# Reading an antibody interface with a DUF1659 protein, change by change

The target was the DUF1659 domain-containing protein from Caballeronia hypogeia: MNATITSHQTAANGDPELHVFTFQVDGDGVPRSQQVTVRTARVLARELDNRTALDALMRAIASAQPSDYDALVGTRYEDT

The starting binder was an antibody Fv: VH: EVQLQESGPSLVKPSQTLSLTCSVTGVSVDLFRWNWIRKFPGNKFEYMGYIGYGDDIFYNPSLKSRISFTRDTSKNQFYLKLNSVTTEDTATYYCAINLLDIWGAGTTVTVSS VL: DVVMTQSPVSLPVSLGDQASISCRSSQSLLGSNGDTMLHWFLQKPGQSPKLLIYKLSNRDSGVPDRFSGSGSGTDFTFKISRVEAEDLGVYFCFQSAQDLRTFGGGTKLEIK

A model of the two together, with the target as the first chain:
Amino acid sequence: MNATITSHQTAANGDPELHVFTFQVDGDGVPRSQQVTVRTARVLARELDNRTALDALMRAIASAQPSDYDALVGTRYEDT
Amino acid sequence: EVQLQESGPSLVKPSQTLSLTCSVTGVSVDLFRWNWIRKFPGNKFEYMGYIGYGDDIFYNPSLKSRISFTRDTSKNQFYLKLNSVTTEDTATYYCAINLLDIWGAGTTVTVSS
Amino acid sequence: DVVMTQSPVSLPVSLGDQASISCRSSQSLLGSNGDTMLHWFLQKPGQSPKLLIYKLSNRDSGVPDRFSGSGSGTDFTFKISRVEAEDLGVYFCFQSAQDLRTFGGGTKLEIK
């Protein structure tokens, strides 16, 4: 499995936790696109071991500063 | 945001099959890990297992002969099926994502004649 | 199976007291990246469990700093520095070091 951040969308009210990332997941089937808020990524990042592409993607969003969110677009994560 | 809600029968007769549904909003059920947990009378929790990405499924060995998990991506739901229930399967059943960060509200199932 | 042994079963306190709960595992909870996969939940009557502490000592978002977790190896401790009425309920330790995740038996925190 691999996952790629495809876009970042700012929150209308300026709340950094409500910023939205879109990502694409490829691997064992039809590619899927999914959205998460920064808040949701912070919750899911606690799953913890960097063993899957999704874990790495969630951790990257969770650890980034708001000023760096756009720079995450295009980053690809793979299972280890 | 991510929300989970269990649904299913509140009463099942012994020897029948218990079927429960977890309805998910906020993320796709074909991503991440989706867990079933139950709590017996007396505050004892038992982890039942998970259904994860692709074919990554884990069953509690004590339940492995009776339990199965499935999902339906079009409805964004995942399912618990527990065969041949007895009164010892009476519990509150919960679904949860990943490290059990977010839980459903729980549904109480009584197994009784 | 990883057996989680939690004590005490019931912990009566006065408001403002310190509370301490013990959890022991039958084997190490150390994960592959060096994290200790030991977590603490609180369940209040009629509610779902709420995560308080994850990976030994990390407070979940919004959890007050009067809650803390510590330990090493197979011995773990959860503490509340000053108990408040909203803290009452049943506390559970939980391990995710193996796919067969297991819970402690619970500790009921109650007013004496």

The site combined a helical surface (target T40, V43, L44, R46, L54 and M58), strand residues including V25, R32 and Q34, and a loop carrying E47, L48, D49 and R51. At the start, the heavy chain covered the strands and the nonpolar helical residues, the light chain lay against target L48, and both reached target R46.

Residues are numbered sequentially along each chain, not by an antibody convention. All structures and outcomes here were computed predictions, not laboratory measurements. Each candidate was built on the best design so far, called the baseline, and compared with it.

## 1. Light-chain D60Y

Introducing light-chain D60Y sharply lowered predicted affinity for the target. The aspartate, in CDR-L2, had formed a salt bridge with target R46. With tyrosine the complex could not be placed reliably, so its contacts were unknown, but losing the charge pair was a plausible cause.

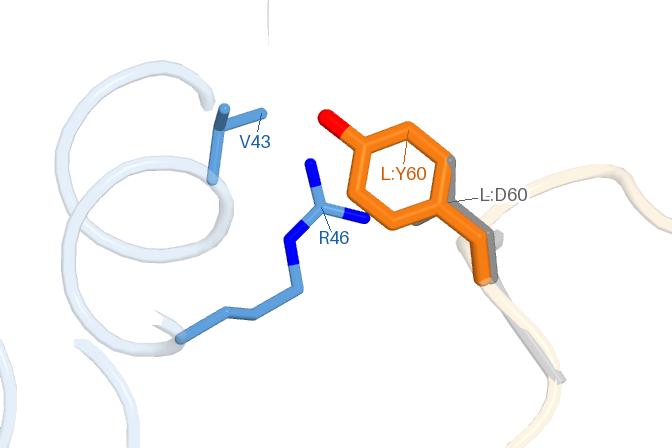
Light-chain D60Y laid onto the earlier pose near target V43 and R46, with the old side chain gray, the new one orange and target residues blue. Dashes in these pictures mark polar contacts in a single prediction; the text counts only contacts that most of the models share.

## 2. Heavy-chain N98F / light-chain N33Q

The heavy-chain N98F / light-chain N33Q changes seemed to hurt predicted binding. In CDR-H3, phenylalanine kept the asparagine's contact with target E47 and added L44. In CDR-L1, glutamine rested against target N50 instead of hydrogen bonding to the L48 backbone. The pose shifted, and heavy-chain R33 lost its salt bridge to target E47, so the added packing may have cost more than it returned.

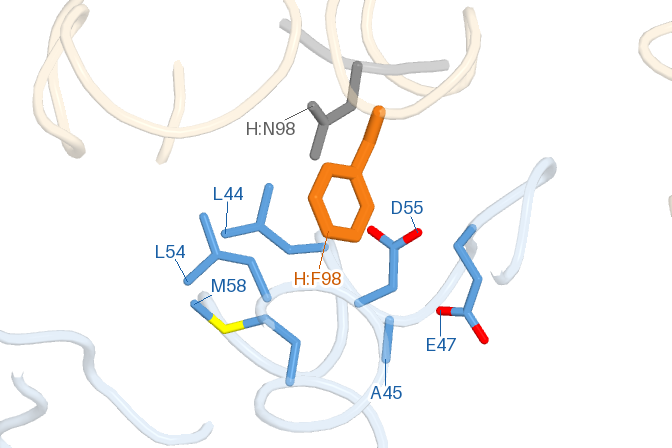
Heavy-chain N98F among target L44, E47, L54 and M58.

## 3. Light-chain N33Y/K55Y

Light-chain N33Y/K55Y seemed to enhance modelled affinity, and this candidate became the baseline. Position 33 exchanged its hydrogen bond to the target L48 backbone for packing and a hydrogen bond with R51. In CDR-L2, Y55 kept the lysine's contact with target L48 and added hydrogen bonds to the R46 and L48 backbone.

Tyrosine offers both a broad ring and a hydroxyl, which probably suited a loop with exposed side chains and backbone. Light-chain R101 also gained a salt bridge to target D49, while some heavy-chain packing disappeared. Neither change could be credited alone.

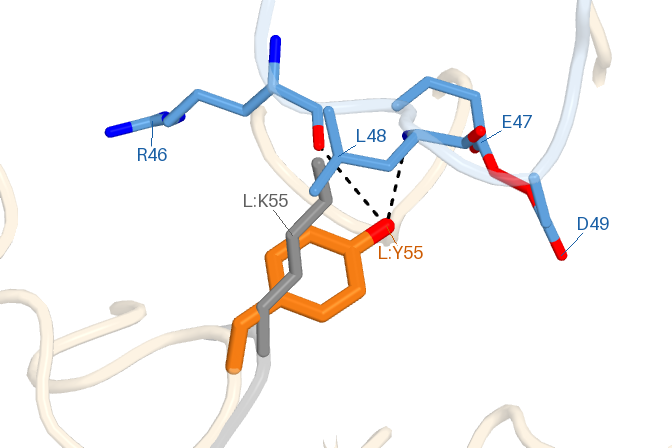
Light-chain K55Y beside target R46, E47, L48 and D49.

## 4. Light-chain M37Q/Y55K

With light-chain M37Q/Y55K, predicted binding deteriorated relative to the baseline. Position 37, in CDR-L1, switched from touching target D49 to touching L48. The restored lysine still met target L48 but lacked the tyrosine's hydrogen bonds, and the light-chain R101 salt bridge vanished. This was consistent with a useful role for Y55, without isolating it.

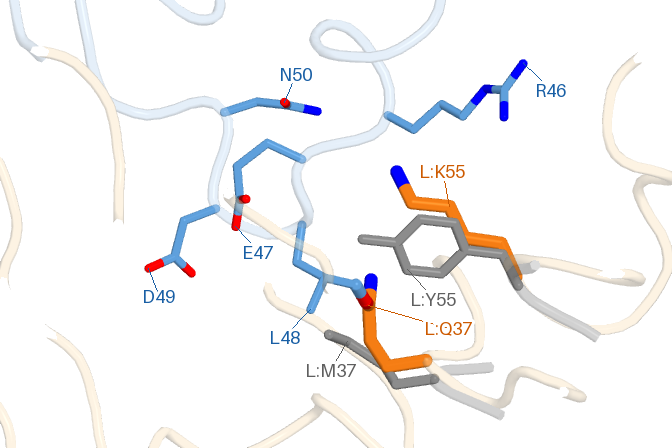
Light-chain M37Q/Y55K along target R46 through N50.

## 5. Heavy-chain I102W

Modelling heavy-chain I102W suggested better binding, and the change was carried forward. The isoleucine at the end of CDR-H3 had touched target V43, whereas tryptophan covered both T40 and V43. These lay about one helical turn apart, so the larger ring probably helped by burying more of one helix face.

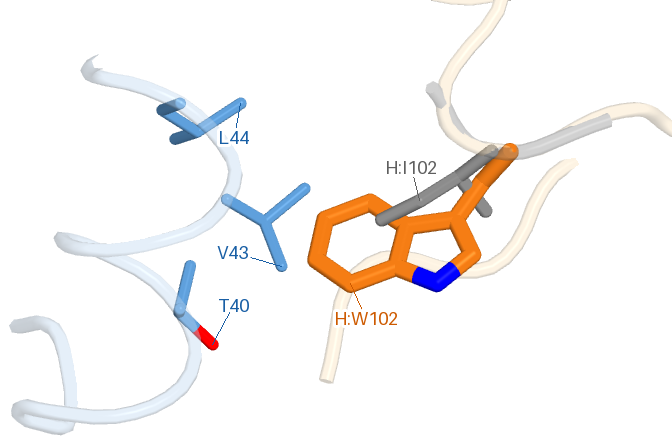
Heavy-chain I102W with target T40, V43 and L44.

## 6. Heavy-chain L99Y

Introducing heavy-chain L99Y greatly lowered predicted affinity. This CDR-H3 leucine had only grazed target R46 and E47, while tyrosine packed and hydrogen bonded with E47 and D49. Heavy-chain Y53 lost a hydrogen bond to target D28, but the contacts did not readily explain so large a drop.

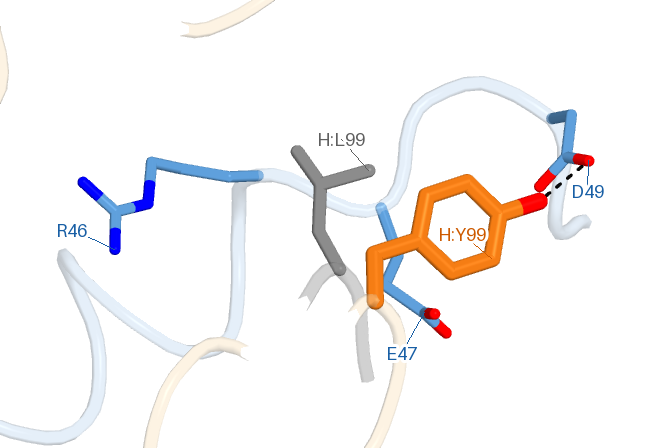
Heavy-chain L99Y near target R46, E47 and D49.

## 7. Heavy-chain V27N / light-chain G31N

The heavy-chain V27N / light-chain G31N changes seemed to hurt computed binding. Neither original residue, each in its chain's first CDR, had engaged the target firmly. The asparagines hydrogen bonded to target Q34 and D49, respectively. Exposed hydrogen bonds often gain little because they replace bonds to water, though the reason for a net loss was unclear.

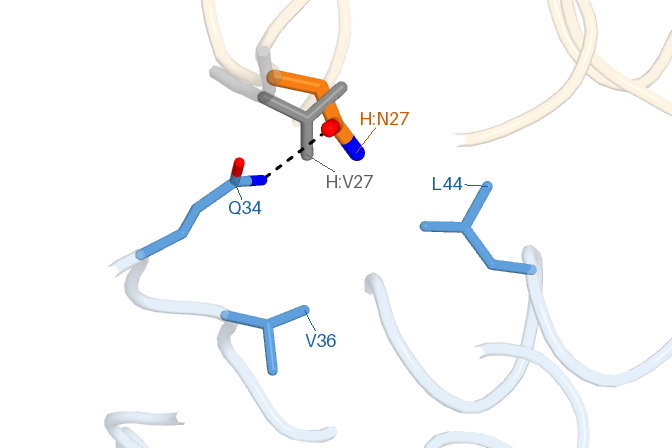
Heavy-chain V27N beside target Q34, V36 and L44.

## 8. Heavy-chain Y53R/D101N

Heavy-chain Y53R/D101N seemed to diminish predicted affinity severely. In CDR-H2, arginine preserved the tyrosine's packing against target M1 and D28 and replaced its hydrogen bond to D28 with a salt bridge. In CDR-H3, asparagine stayed against target V43 and bonded to its backbone, but gave up the salt bridge to R46. The new charge pair apparently did not make up for what was removed.

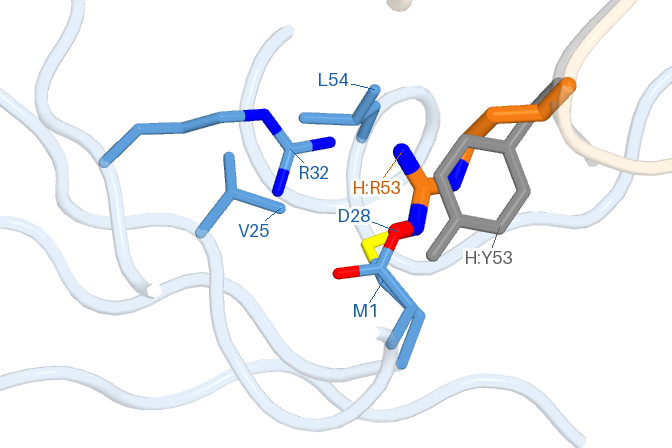
Heavy-chain Y53R with target M1, V25, D28 and R32.

## 9. Heavy-chain N98P

For heavy-chain N98P, computed binding fell below the baseline. Contact moved from target E47 to V43. Proline restricts the backbone and has no polar side chain, either of which may have suited this part of CDR-H3 less well than asparagine.

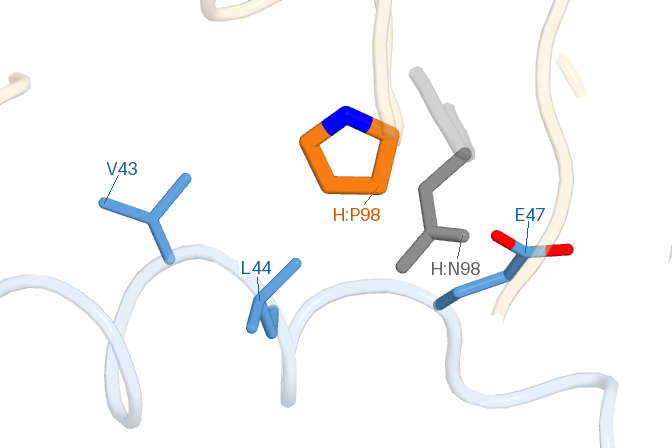
Heavy-chain N98P near target V43, L44 and E47.

## 10. Heavy-chain D101L / light-chain Y54W

Modelling heavy-chain D101L / light-chain Y54W suggested much poorer binding. Leucine lay against target V43 and R46, and the framework tryptophan touched R46 as tyrosine had. The arginine thus remained covered but lost a neutralizing partner, a likely penalty, although the bulkier ring could also have contributed.

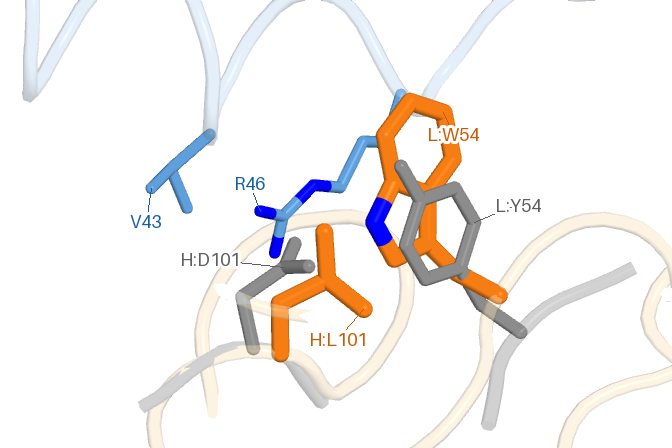
Heavy-chain D101L and light-chain Y54W with target V43 and R46.

## 11. Heavy-chain N98I / light-chain Y55K

Introducing heavy-chain N98I / light-chain Y55K lowered expected affinity steeply. Isoleucine added target L44 to the existing E47 contact. Lysine retained a hydrogen bond to the target R46 backbone but lost the one to L48, along with the ring's packing on both residues. New hydrogen bonds from light-chain S32 and Y33 to target D49 apparently did not compensate.

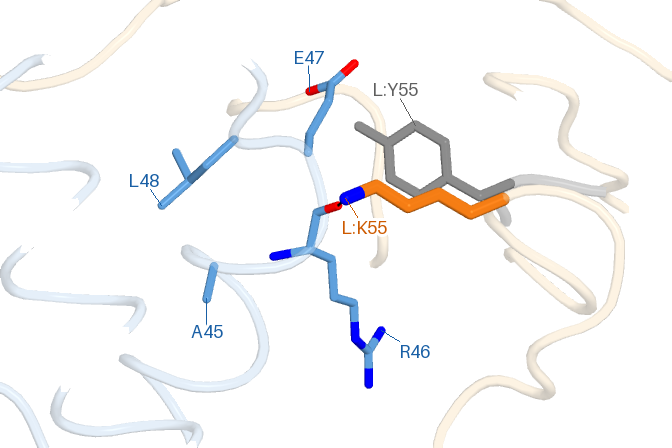
Light-chain Y55K beside target A45, R46, E47 and L48.

## 12. Light-chain D60F

The light-chain D60F change seemed to hurt predicted binding badly. Phenylalanine could not reproduce the aspartate's salt bridge to target R46, and no dependable pose emerged. Like the earlier tyrosine, it put a bulky neutral ring where a small acid had been.

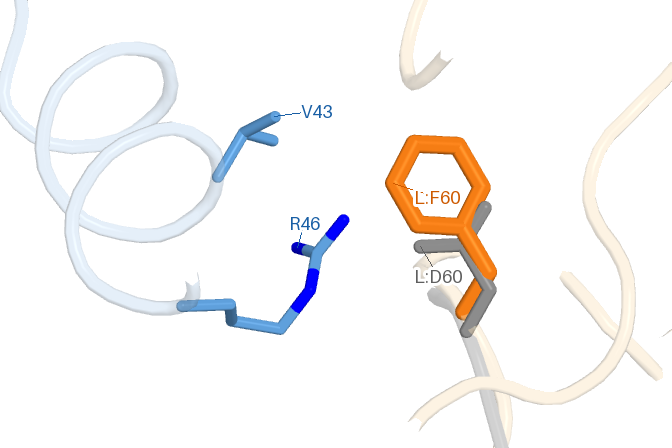
Light-chain D60F with target V43 and R46.

## 13. Light-chain D60Y

Light-chain D60Y, now tried on the updated baseline, again seemed to diminish modelled affinity greatly. The acidic partner of target R46 was gone and the pose was once more uncertain. The gains made elsewhere had evidently not made this aspartate dispensable.

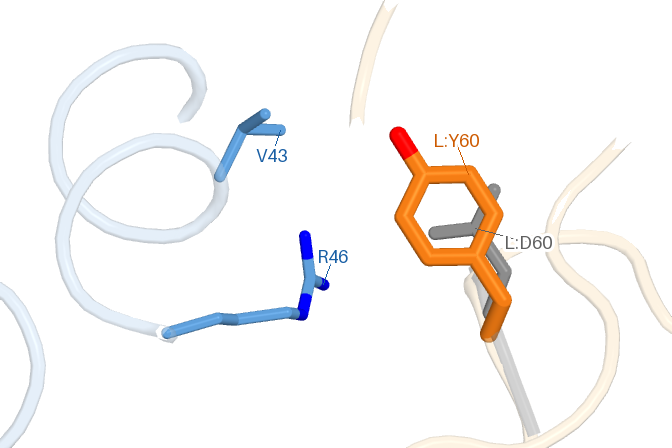
Light-chain D60Y near target V43 and R46.

## 14. Heavy-chain L99G / light-chain G31L

With heavy-chain L99G / light-chain G31L, predicted binding fell far below the baseline. The new glycine only brushed target E47, and light-chain position 31 still made no stable contact. Elsewhere, light-chain Y33 and D35 lost their packing against target R51 and L48, respectively. Adding or removing glycine alters backbone freedom, so the damage may have come through loop shape.

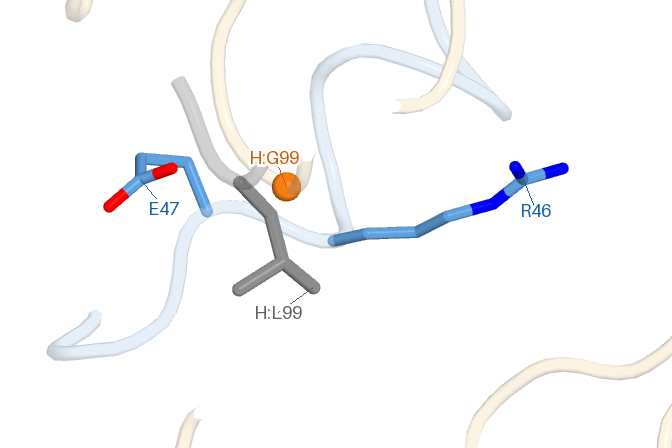
Heavy-chain L99G beside target R46 and E47.

## 15. Heavy-chain D101N

Modelling heavy-chain D101N alone suggested poorer binding. Asparagine again held on to target V43 and bonded to its backbone without forming the R46 salt bridge. Heavy-chain Y53 also lost its hydrogen bond to target D28, and light-chain Y55 its packing against R46. Because asparagine and aspartate are nearly the same size, charge was the likeliest explanation.

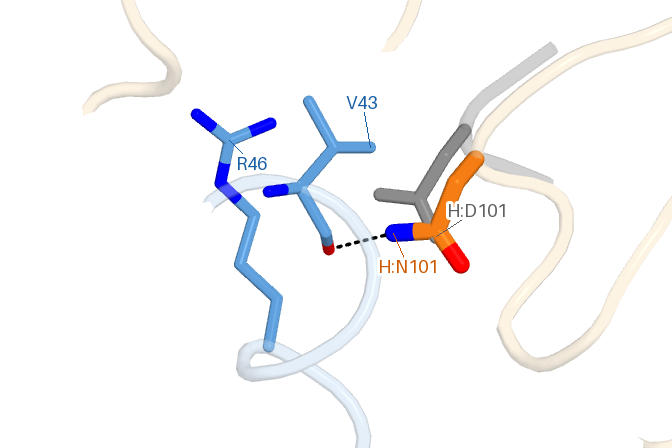
Heavy-chain D101N with target V43 and R46.

## 16. Heavy-chain F32Y

Introducing heavy-chain F32Y raised predicted affinity and gave a new baseline. Both rings, in CDR-H1, sat against the nonpolar patch of target L44, L54 and M58. The hydroxyl made no identified hydrogen bond to the target, so the contacts left the gain unexplained.

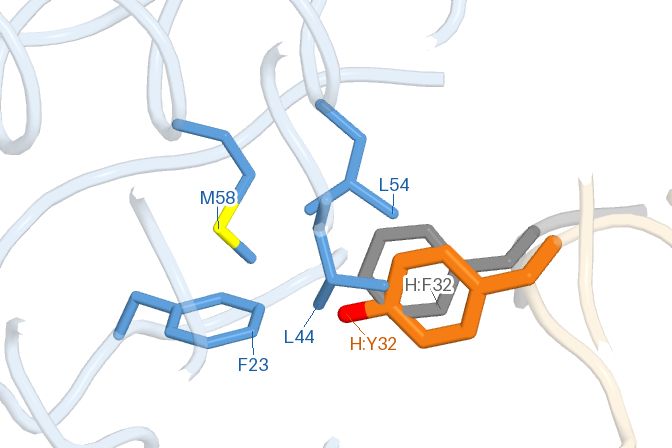
Heavy-chain F32Y among target F23, L44, L54 and M58.

## 17. Heavy-chain D101N

The heavy-chain D101N change, repeated with heavy-chain Y32 in place, seemed to hurt computed binding severely. It again traded the salt bridge to target R46 for a hydrogen bond to the V43 backbone. An added contact between light-chain M37 and target D49 did not rescue it, which strengthened the case for a negative charge here.

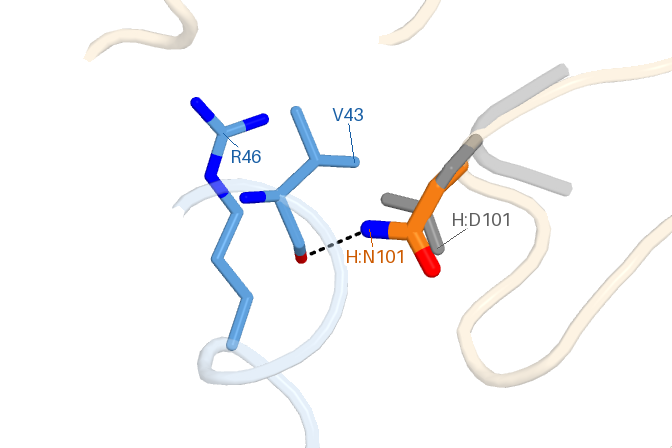
Heavy-chain D101N beside target V43 and R46.

## 18. Heavy-chain D101I / light-chain Y54Q

Heavy-chain D101I / light-chain Y54Q seemed to diminish predicted affinity drastically. Together the changes removed an acid and an aromatic ring that had both met target R46. The resulting pose was too uncertain to interpret, and the two effects could not be separated.

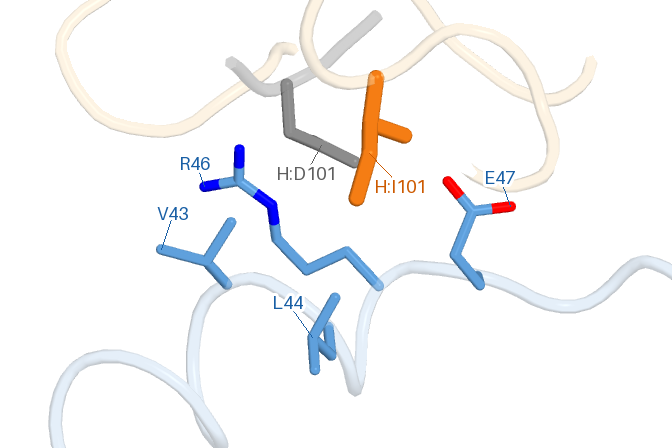
Heavy-chain D101I with target V43, L44, R46 and E47.

## The final design and what the target favored

The best design came from candidate 16 and carried heavy-chain F32Y/I102W and light-chain N33Y/K55Y: VH: EVQLQESGPSLVKPSQTLSLTCSVTGVSVDLYRWNWIRKFPGNKFEYMGYIGYGDDIFYNPSLKSRISFTRDTSKNQFYLKLNSVTTEDTATYYCAINLLDWWGAGTTVTVSS VL: DVVMTQSPVSLPVSLGDQASISCRSSQSLLGSYGDTMLHWFLQKPGQSPKLLIYYLSNRDSGVPDRFSGSGSGTDFTFKISRVEAEDLGVYFCFQSAQDLRTFGGGTKLEIK

Its interface was modelled with confidence, and its predicted binding was far better than that of the starting design.

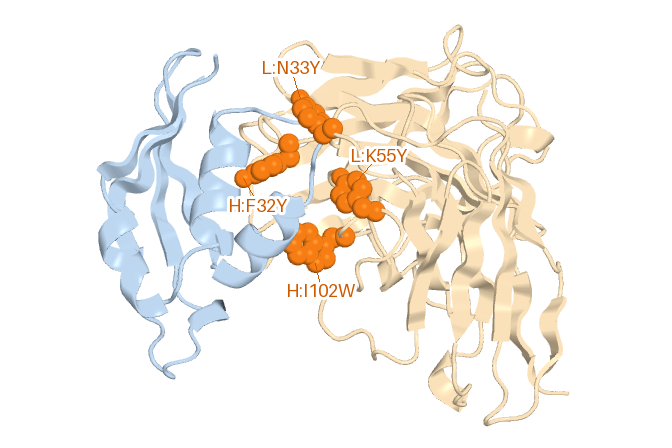
The whole final complex, with the target pale blue, the binder pale orange and side chains that differ from the start as orange spheres.

Above all, the predictions favored aspartates at heavy-chain 101 and light-chain 60, both paired with target R46, with light-chain Y54 packed alongside. They also favored aromatic residues on the helical surface: heavy-chain W102 over target T40 and V43, and heavy-chain Y32 against L44, L54 and M58. Along the target loop they preferred light-chain Y33 and Y55, introduced together, which met R51 and the stretch from R46 to L48. Heavy-chain D30, R33 and Y53 supplied polar contacts to target R32, E47 and D28, respectively, though none was tested alone.

The predictions disfavored every candidate that neutralized either acid at target R46, and every one that replaced heavy-chain N98 or L99. Extra hydrogen bonds or nonpolar contacts did not reliably help. The favored route was to preserve the charge pairs and place tyrosine or tryptophan at selected positions already touching the target.